Side-chain edits in a minibinder against a bdelloid EF-hand protein

A helical leucine, set between a run of acidic side chains and a tyrosine, marks the site studied here on an EF-hand domain-containing protein from Bdelloidea. The binder is a 72-residue helical miniprotein. All structures and changes in binding described below are computed, and none has been measured.

Target sequence (possibly one domain of the protein): MNKMPGLTDEISADIRDVFSLYDDRGDDHIPKHYLGEAIRALGLNPTEAEIHLLLTDLNRVERLSMQQFQVIFERLSRQKESVAPAEEFADGLRVFDKDGNGLIPATELRHLLTTLGERLTDDEVEQLTYEFEDKQGMVVYEDFIKAVLQR

Starting binder: PSKKVEQLIEEYERKLKKAKGDVKAIIKVITFLKEELADNDFSPEDRTALVAAILFVKRALRKAERAEAANN

Computed backbone of the complex, before any changes:
């Protein structure tokens, strides 16, 4: 169960869903000026300078085809690949950081990791949380996430 | 995002919770958001937020459709 057979299909479906919302003529093309909005709706955060450069390279094209859009998305997605999993972990754990101080009780973190589907054994979870637990039993969860994702 | 988009986000989240995985109800949430997107002249930032919301609900729809297929 370590393959996600719908992962590439899920990303392709997301791209198609967002693209179709900007396809005002129904001809599988979108105005190129929506490029930045569409990419950001899909969860990437390119800078305005990056968008400007892409549009400059497309100066003879007024509307983007689905294929052009997908190539651009895949290129930008590769540049951001190492950051997205960390942000998803952090967002999930931030729910339990009610004080907004970057800390979560180690007991809560261990409970969440052992009750959710995980790659880690109970021993690995305990060792990682112990290494990051301070004297008050709290974990800086951003540091923990970084260590886990570097494995 | 603007106050109008924040209100739309709160409303779609409430409607999606009420849907509880019912495919027809989820489709109605998508239709609601698409109509708001079409009926208003939103800023680029607001439009991005609404499109992202529609994408989130479409992902929920795909999950609900898979769950119905598995129950057959």
């Amino acid at each position: 169960m370590n393959k996600m057979p719908g992962l590439t299909d899920e990303i392709s479906a997301d791209i198609r869903d967002v693209f179709s919302l900007y396809d005002d003529r129904g001809d599988d093309h979108i105005p190129k000026h929506y490029l930045g909005e569409a990419i950001r709706a899909l969860g990437l955060n390119p800078t305005e300078a990056e968008i400007h450069l892409l549009l400059t390279d497309l100066n003879r094209v007024e509307r983007l085809s689905m294929q052009q859009f997908q190539v651009i998305f895949e290129r930008l997605s590769r540049q951001k690949e190492s950051v997205a999993p960390a942000e998803e972990f952090a967002d999930g754990l931030r729910v339990f950081d009610k004080d907004g101080n970057g800390l979560i009780p180690a007991t809560e973190l261990r409970h969440l990791l052992t009750t959710l589907g995980e790659r880690l054994t109970d021993d690995e979870v305990e060792q990682l949380t112990y290494e990051f637990e301070d004297k008050q039993g709290m974990v800086v969860y951003e540091d923990f996430i970084k260590a886990v994702l570097q494995r | 995002p603007s106050k109008k988009v924040e209100q739309l986000i709160e409303e779609y989240e409430r409607k999606l919770k009420k849907a509880k995985g019912d495919v027809k109800a989820i489709i109605k949430v998508i239709t609601f958001l698409k109509e708001e997107l079409a009926d208003n002249d939103f800023s680029p930032e607001d439009r991005t937020a609404l499109v992202a919301a529609i994408l989130f609900v479409k992902r929920a729809l795909r999950k609900a459709e898979r769950a119905e297929a598995a129950n057959n």

That leucine is the target's L21, which forms a nonpolar patch with V18, Y22 and A41. The starting binder covers the patch with V51, A52, I54 and L55 from its third helix and K34 from its second. On one side, its P44, R47 and T48 meet the target's E37, R40 and A41. On the other, its K58, R59, R62 and R66 pair with the target's acidic E10, D14 and D17. Every edit is in the binder, and each mutant is made from the best design so far.

Next to the starting design, the K34E+R47K+A52E mutant (written K34→E+R47→K+A52→E) is predicted to bind the target far worse. The binder's E34 still touches the target's L21, and E52 still touches A41. However, K47 gives up the arginine's salt bridge to the target's E37, instead resting on Y22 and hydrogen bonding to Y34. Losing that bridge while adding negative charge opposite an acidic surface may explain the drop.

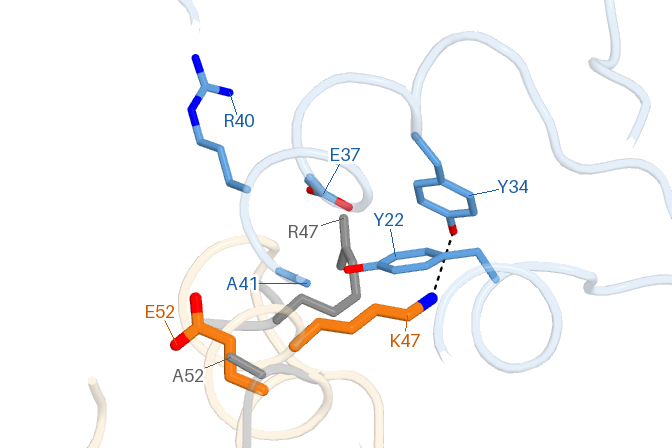
R47→K and A52→E near the target's Y22, Y34, E37, R40 and A41, with old side chains gray, new ones orange and target residues blue. Dashes in these pictures mark polar contacts in a single prediction; the text counts only contacts that most of the models share.

Consider K34→V+T48→V+K58→Y. Predicted affinity falls steeply. The mutant has no reliable bound arrangement, so only the old contacts can guide interpretation. Valine shortens the side chain that reached the target's L21 and removes the threonine hydroxyl beside R40 and A41, while tyrosine puts a rigid ring where lysine paired with D17.

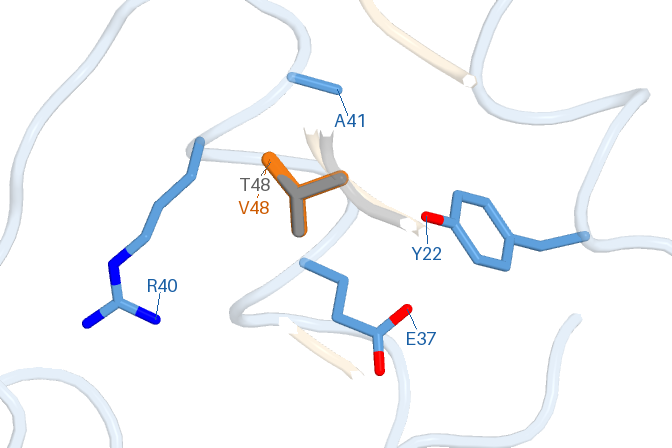
T48→V laid onto the earlier design's pose, with the target's Y22, E37, R40 and A41.

When V51→L+I54→T+R59→K is introduced, the modelled complex is much weaker, and its geometry is uncertain. The binder's V51 nestles among the target's V18, L21, Y22 and A41, where a longer leucine may not fit. Threonine brings a polar group to the target's L21, and lysine may pair with D14 less well than arginine does.

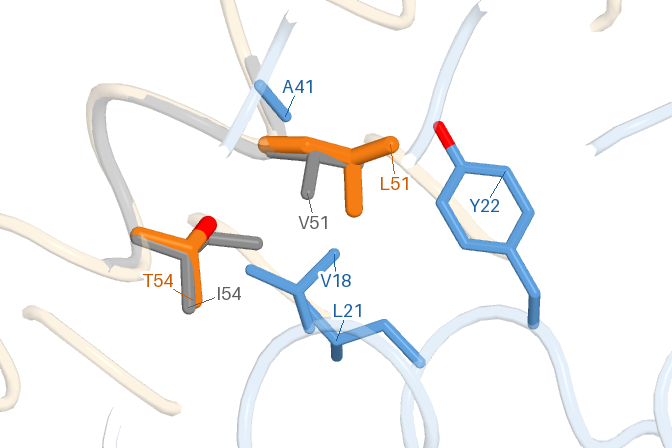
V51→L and I54→T laid onto the earlier design's pose, with the target's V18, L21, Y22 and A41.

In terms of predicted binding, K34→R+A52→D+R62→P makes the binder markedly inferior to the best design so far. No dependable pose emerges. The binder's R62 forms salt bridges with the target's E10, D14 and D17; proline cannot, and it tends to distort a helix too. Aspartate places a charge against the target's A41, whereas arginine at position 34 is a conservative change beside L21.

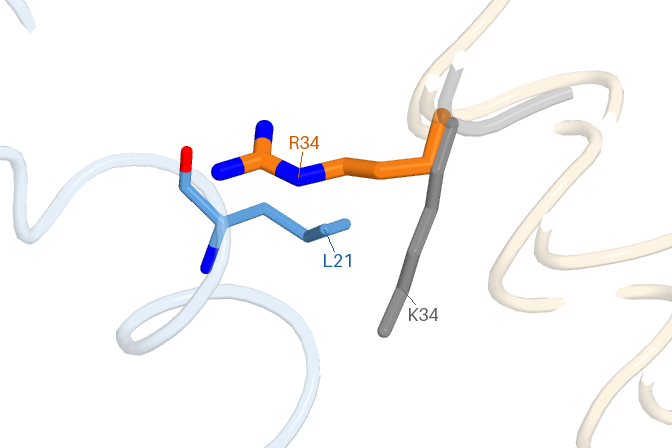
K34→R laid onto the earlier design's pose, beside the target's L21.

The computed affinity of the R47→L+I54→A+L55→Y mutant comes out far behind that of the best design so far, and its placement is unresolved. Leucine cannot form a salt bridge with the target's E37, and alanine offers L21 less surface to pack against. Tyrosine may be too bulky for the space that the binder's L55 occupies against the target's D14, V18 and L42.

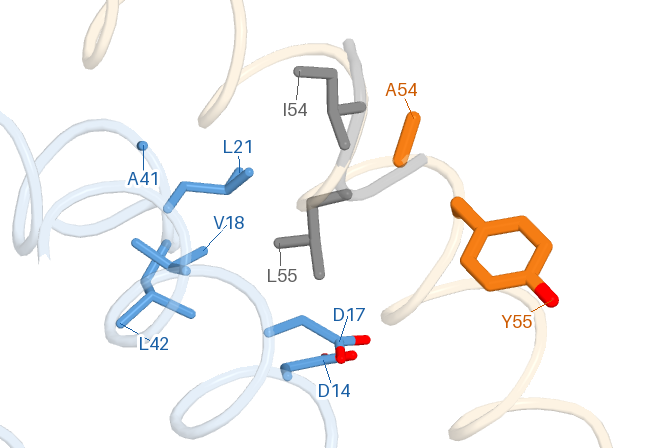
L55→Y and I54→A laid onto the earlier design's pose, with the target's D14, D17, V18, L21, A41 and L42.

Next to the best design so far, the P44→F+R47→A+L55→M mutant is expected to bind far more weakly. Its new contacts cannot be assigned. The binder's P44 and R47 both lie against the target's E37, so that acid would lose its charged partner and face an aromatic ring. Methionine stays nonpolar near the target's V18 but is longer than leucine.

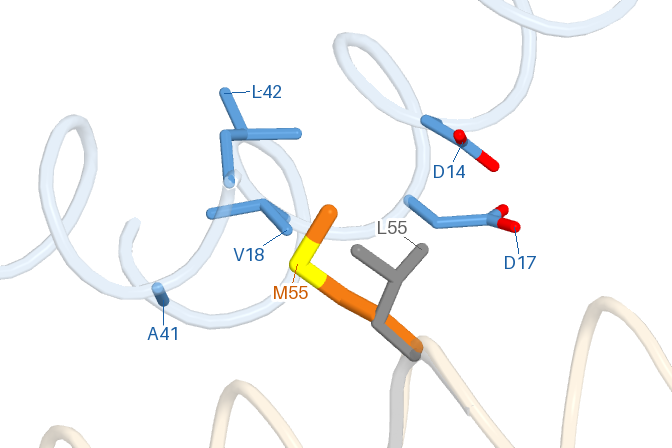
L55→M laid onto the earlier design's pose, with the target's D14, D17, V18, A41 and L42.

Consider L55→M+K58→Y+R62→E. Relative to the best design so far, modelled affinity is greatly lowered, with no settled binding mode. The charge reversal is the most obvious suspect, since glutamate would be repelled by the target's E10, D14 and D17. The binder's K58 bridge to D17 goes too, and the methionine's contribution cannot be separated out.

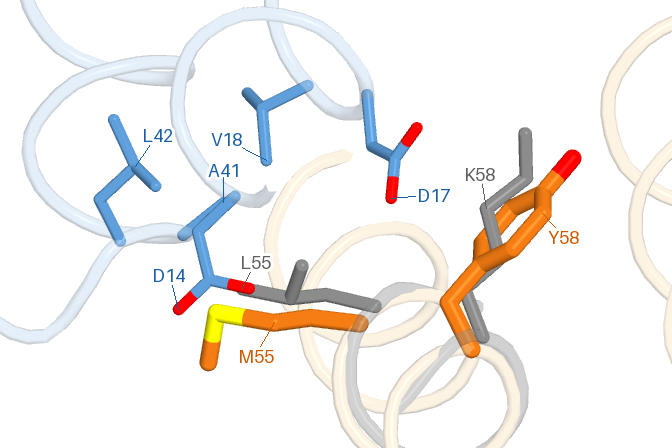
L55→M and K58→Y laid onto the earlier design's pose, with the target's D14, D17, V18, A41 and L42.

When P44→E+R47→K+V51→I is introduced, the complex is predicted to be far weaker and has no well-defined orientation. Glutamate sets a like charge beside the target's E37, just as the arginine that paired with it is replaced. Isoleucine adds only a carbon to the binder's V51, but even that might crowd the hollow between the target's V18, L21, Y22 and A41.

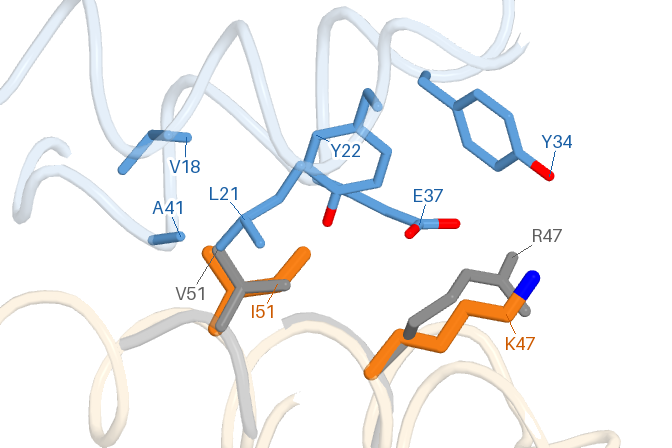
V51→I and R47→K laid onto the earlier design's pose, with the target's V18, L21, Y22, Y34, E37 and A41.

As for binding the target, R47→F+I54→L+L55→K is predicted to leave the binder well below the best design so far. Its docking is uncertain. Phenylalanine removes the charge facing the target's E37, and leucine reshapes the surface facing L21. Lysine might reach the target's D14, but it would also bring a long, charged side chain near the nonpolar V18 and L42.

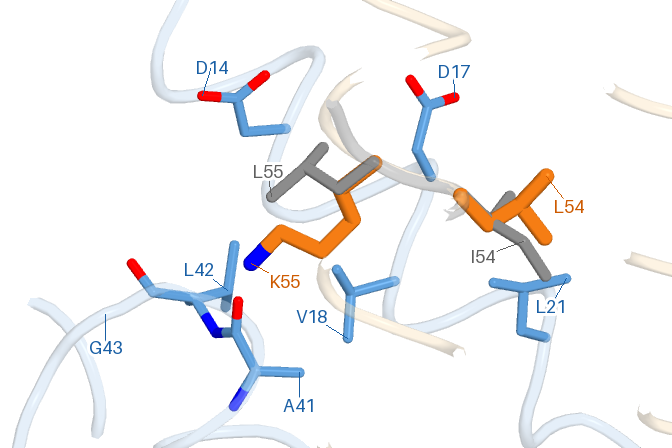
L55→K and I54→L laid onto the earlier design's pose, with the target's D14, D17, V18, L21, A41, L42 and G43.

Set against the best design so far, the expected affinity of the R47→K+V51→T+L55→Q mutant trails by a wide margin. Again there is no trustworthy pose. Threonine is about the size of valine, so any cost at the binder's position 51 more likely reflects a buried hydroxyl than crowding. Glutamine adds further polarity over the target's V18, and lysine may again miss E37.

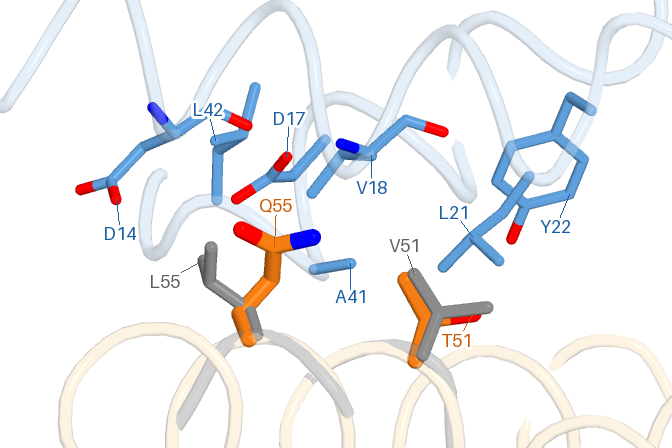
V51→T and L55→Q laid onto the earlier design's pose, with the target's D14, D17, V18, L21, Y22, A41 and L42.

The P44→D+T48→E+R59→G mutant is modelled as binding far worse than the best design so far, with no clear position on the target. Its new acids would lie near the target's E37, and any attraction between the binder's E48 and the target's R40 appears not to compensate. Glycine removes a salt bridge to the target's D14 and generally makes a helix less stable.

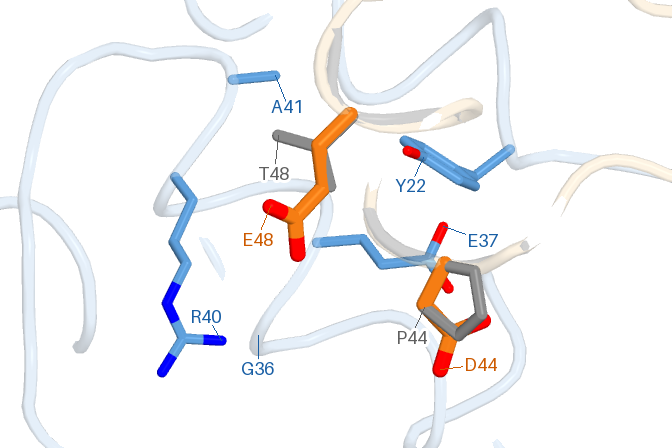
T48→E and P44→D laid onto the earlier design's pose, with the target's Y22, G36, E37, R40 and A41.

Consider P44→R+T48→W+K58→R. Predicted affinity is sharply lowered, and the interface cannot be modelled with confidence. On charge alone, arginines facing the target's E37 and D17 look suitable. All the replacements are larger, however, and tryptophan in particular may not fit where the binder's T48 sits against the target's R40 and A41.

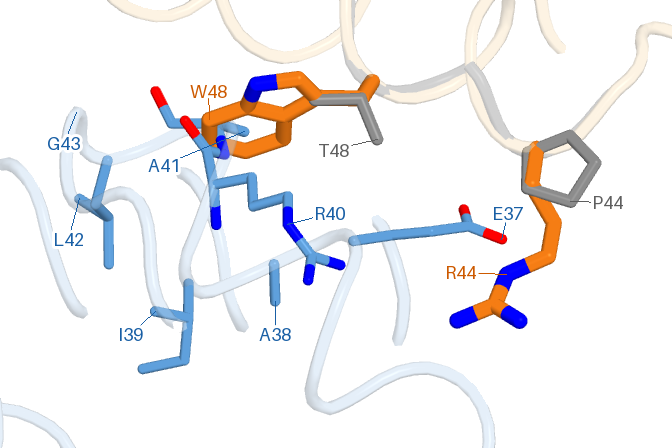
T48→W and P44→R laid onto the earlier design's pose, with the target's E37, A38, I39, R40, A41, L42 and G43.

When T48→V+A52→G+L55→Q is introduced, the computed complex is much weaker and adopts no convincing arrangement. Valine removes the hydroxyl near the target's R40, and glycine removes the methyl group resting on A41 while loosening the helix. Glutamine retains bulk near the target's V18 and L42 but makes it polar. Any of these could contribute.

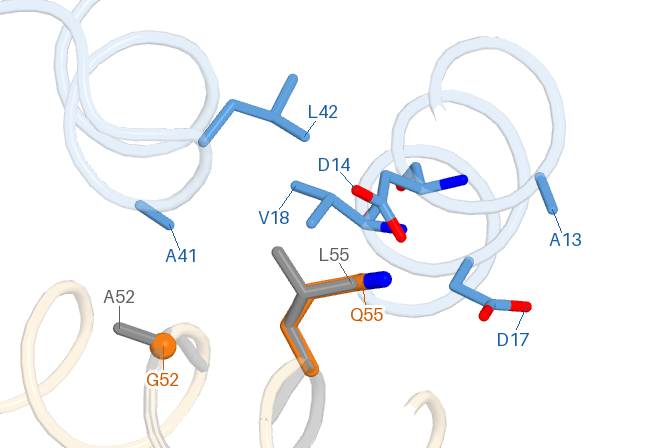
L55→Q and A52→G laid onto the earlier design's pose, with the target's A13, D14, D17, V18, A41 and L42.

In terms of predicted binding, V23→A+L55→A+K58→M makes the binder superior to the best design so far, and these edits are carried forward. Where leucine pressed on the target's D14, V18 and L42, the binder's A55 only grazes V18 and L21. Its M58 still lies against the target's D17, without the salt bridge, and its R47 gains contact with Y22. Position 23, in the second helix, has no steady target contact before or after.

Lost contacts do not readily explain a gain. One possibility is that a small residue at the binder's position 55 lets the helix settle better, which would fit the poor showing of mutants carrying tyrosine, methionine, lysine or glutamine there. No mutant isolates that edit, so the gain belongs to the combination.

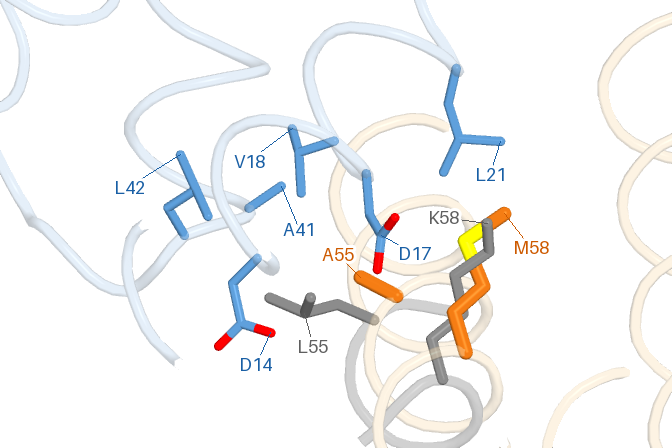
L55→A and K58→M with the target's D14, D17, V18, L21, A41 and L42.

The modelled affinity of the K4→R+E35→Q+A52→S mutant comes out about even with that of the new best design, and the edits are not kept. The binder's S52 stays against the target's A41 and adds a hydrogen bond to its backbone, while positions 4 and 35 make no lasting target contact. The new bond may merely repay the cost of taking a hydroxyl out of water.

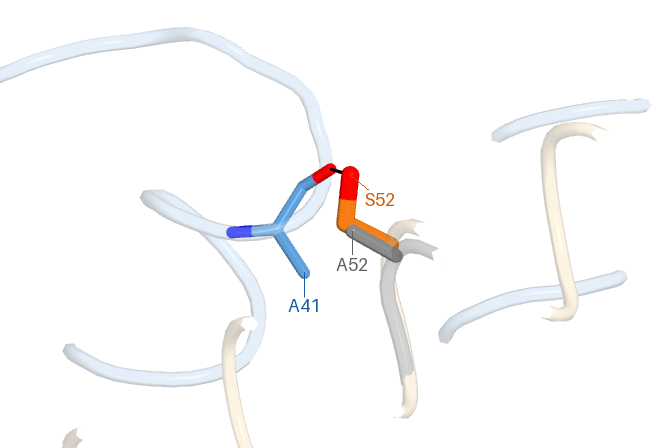
A52→S beside the target's A41.

Next to the best design so far, the K4→R+A23→S+A67→E mutant is predicted to bind the target better, and its edits are kept. None of these positions steadily touches the target, before or after. Elsewhere, the binder's R66 gains packing against the target's P5, and its R47 loses a contact with Y34. These shifts do not clearly explain the gain, which may arise indirectly through the binder's fold or charge.

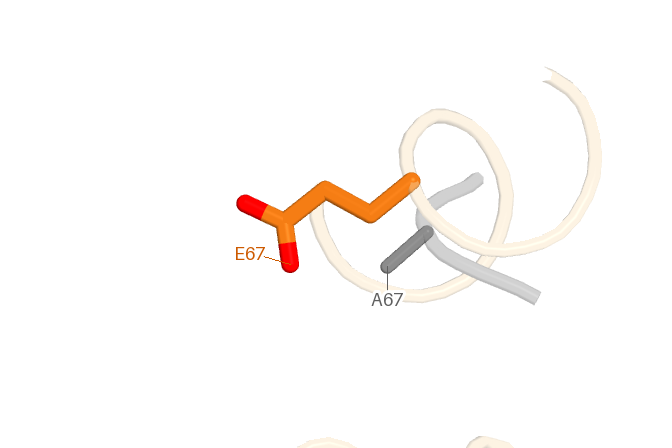
A67→E, with no target residue close enough to be drawn.

This mutant is the best design overall. It differs from the start by K4→R+V23→S+L55→A+K58→M+A67→E and is predicted to bind better. Its interface is modelled with confidence and includes a contact between the binder's A70 and the target's K3.

Final binder: PSKRVEQLIEEYERKLKKAKGDSKAIIKVITFLKEELADNDFSPEDRTALVAAIAFVMRALRKAEREEAANN

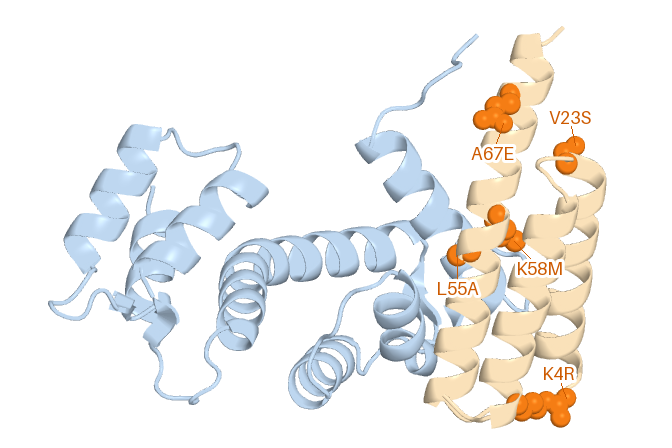
The whole final complex, with the target pale blue, the binder pale orange and side chains that differ from the start shown as orange spheres.

The predictions favor a helix with a compact nonpolar center and basic flanks. At the center, the binder keeps valine at 51 among the target's V18, L21, Y22 and A41, with I54 and K34 against L21. Small residues suit the approach to the target's A41: threonine at 48, and alanine or serine at 52. On the flanks, the favored designs retain arginine at 47 for the target's E37, and at 59, 62 and 66 for E10, D14 and D17, with P44 also resting on E37. They combine alanine at 55 with methionine at 58, so neither extensive packing at the former nor a salt bridge at the latter appears essential.

The predictions disfavor combinations that put acids opposite the target's acids, replace the binder's interface arginines, enlarge its positions 48 or 51, make position 51 polar, place long or bulky replacements at 55, or put proline or glycine within the binding helix. Because every mutant carries several edits, these preferences are inferences from combinations.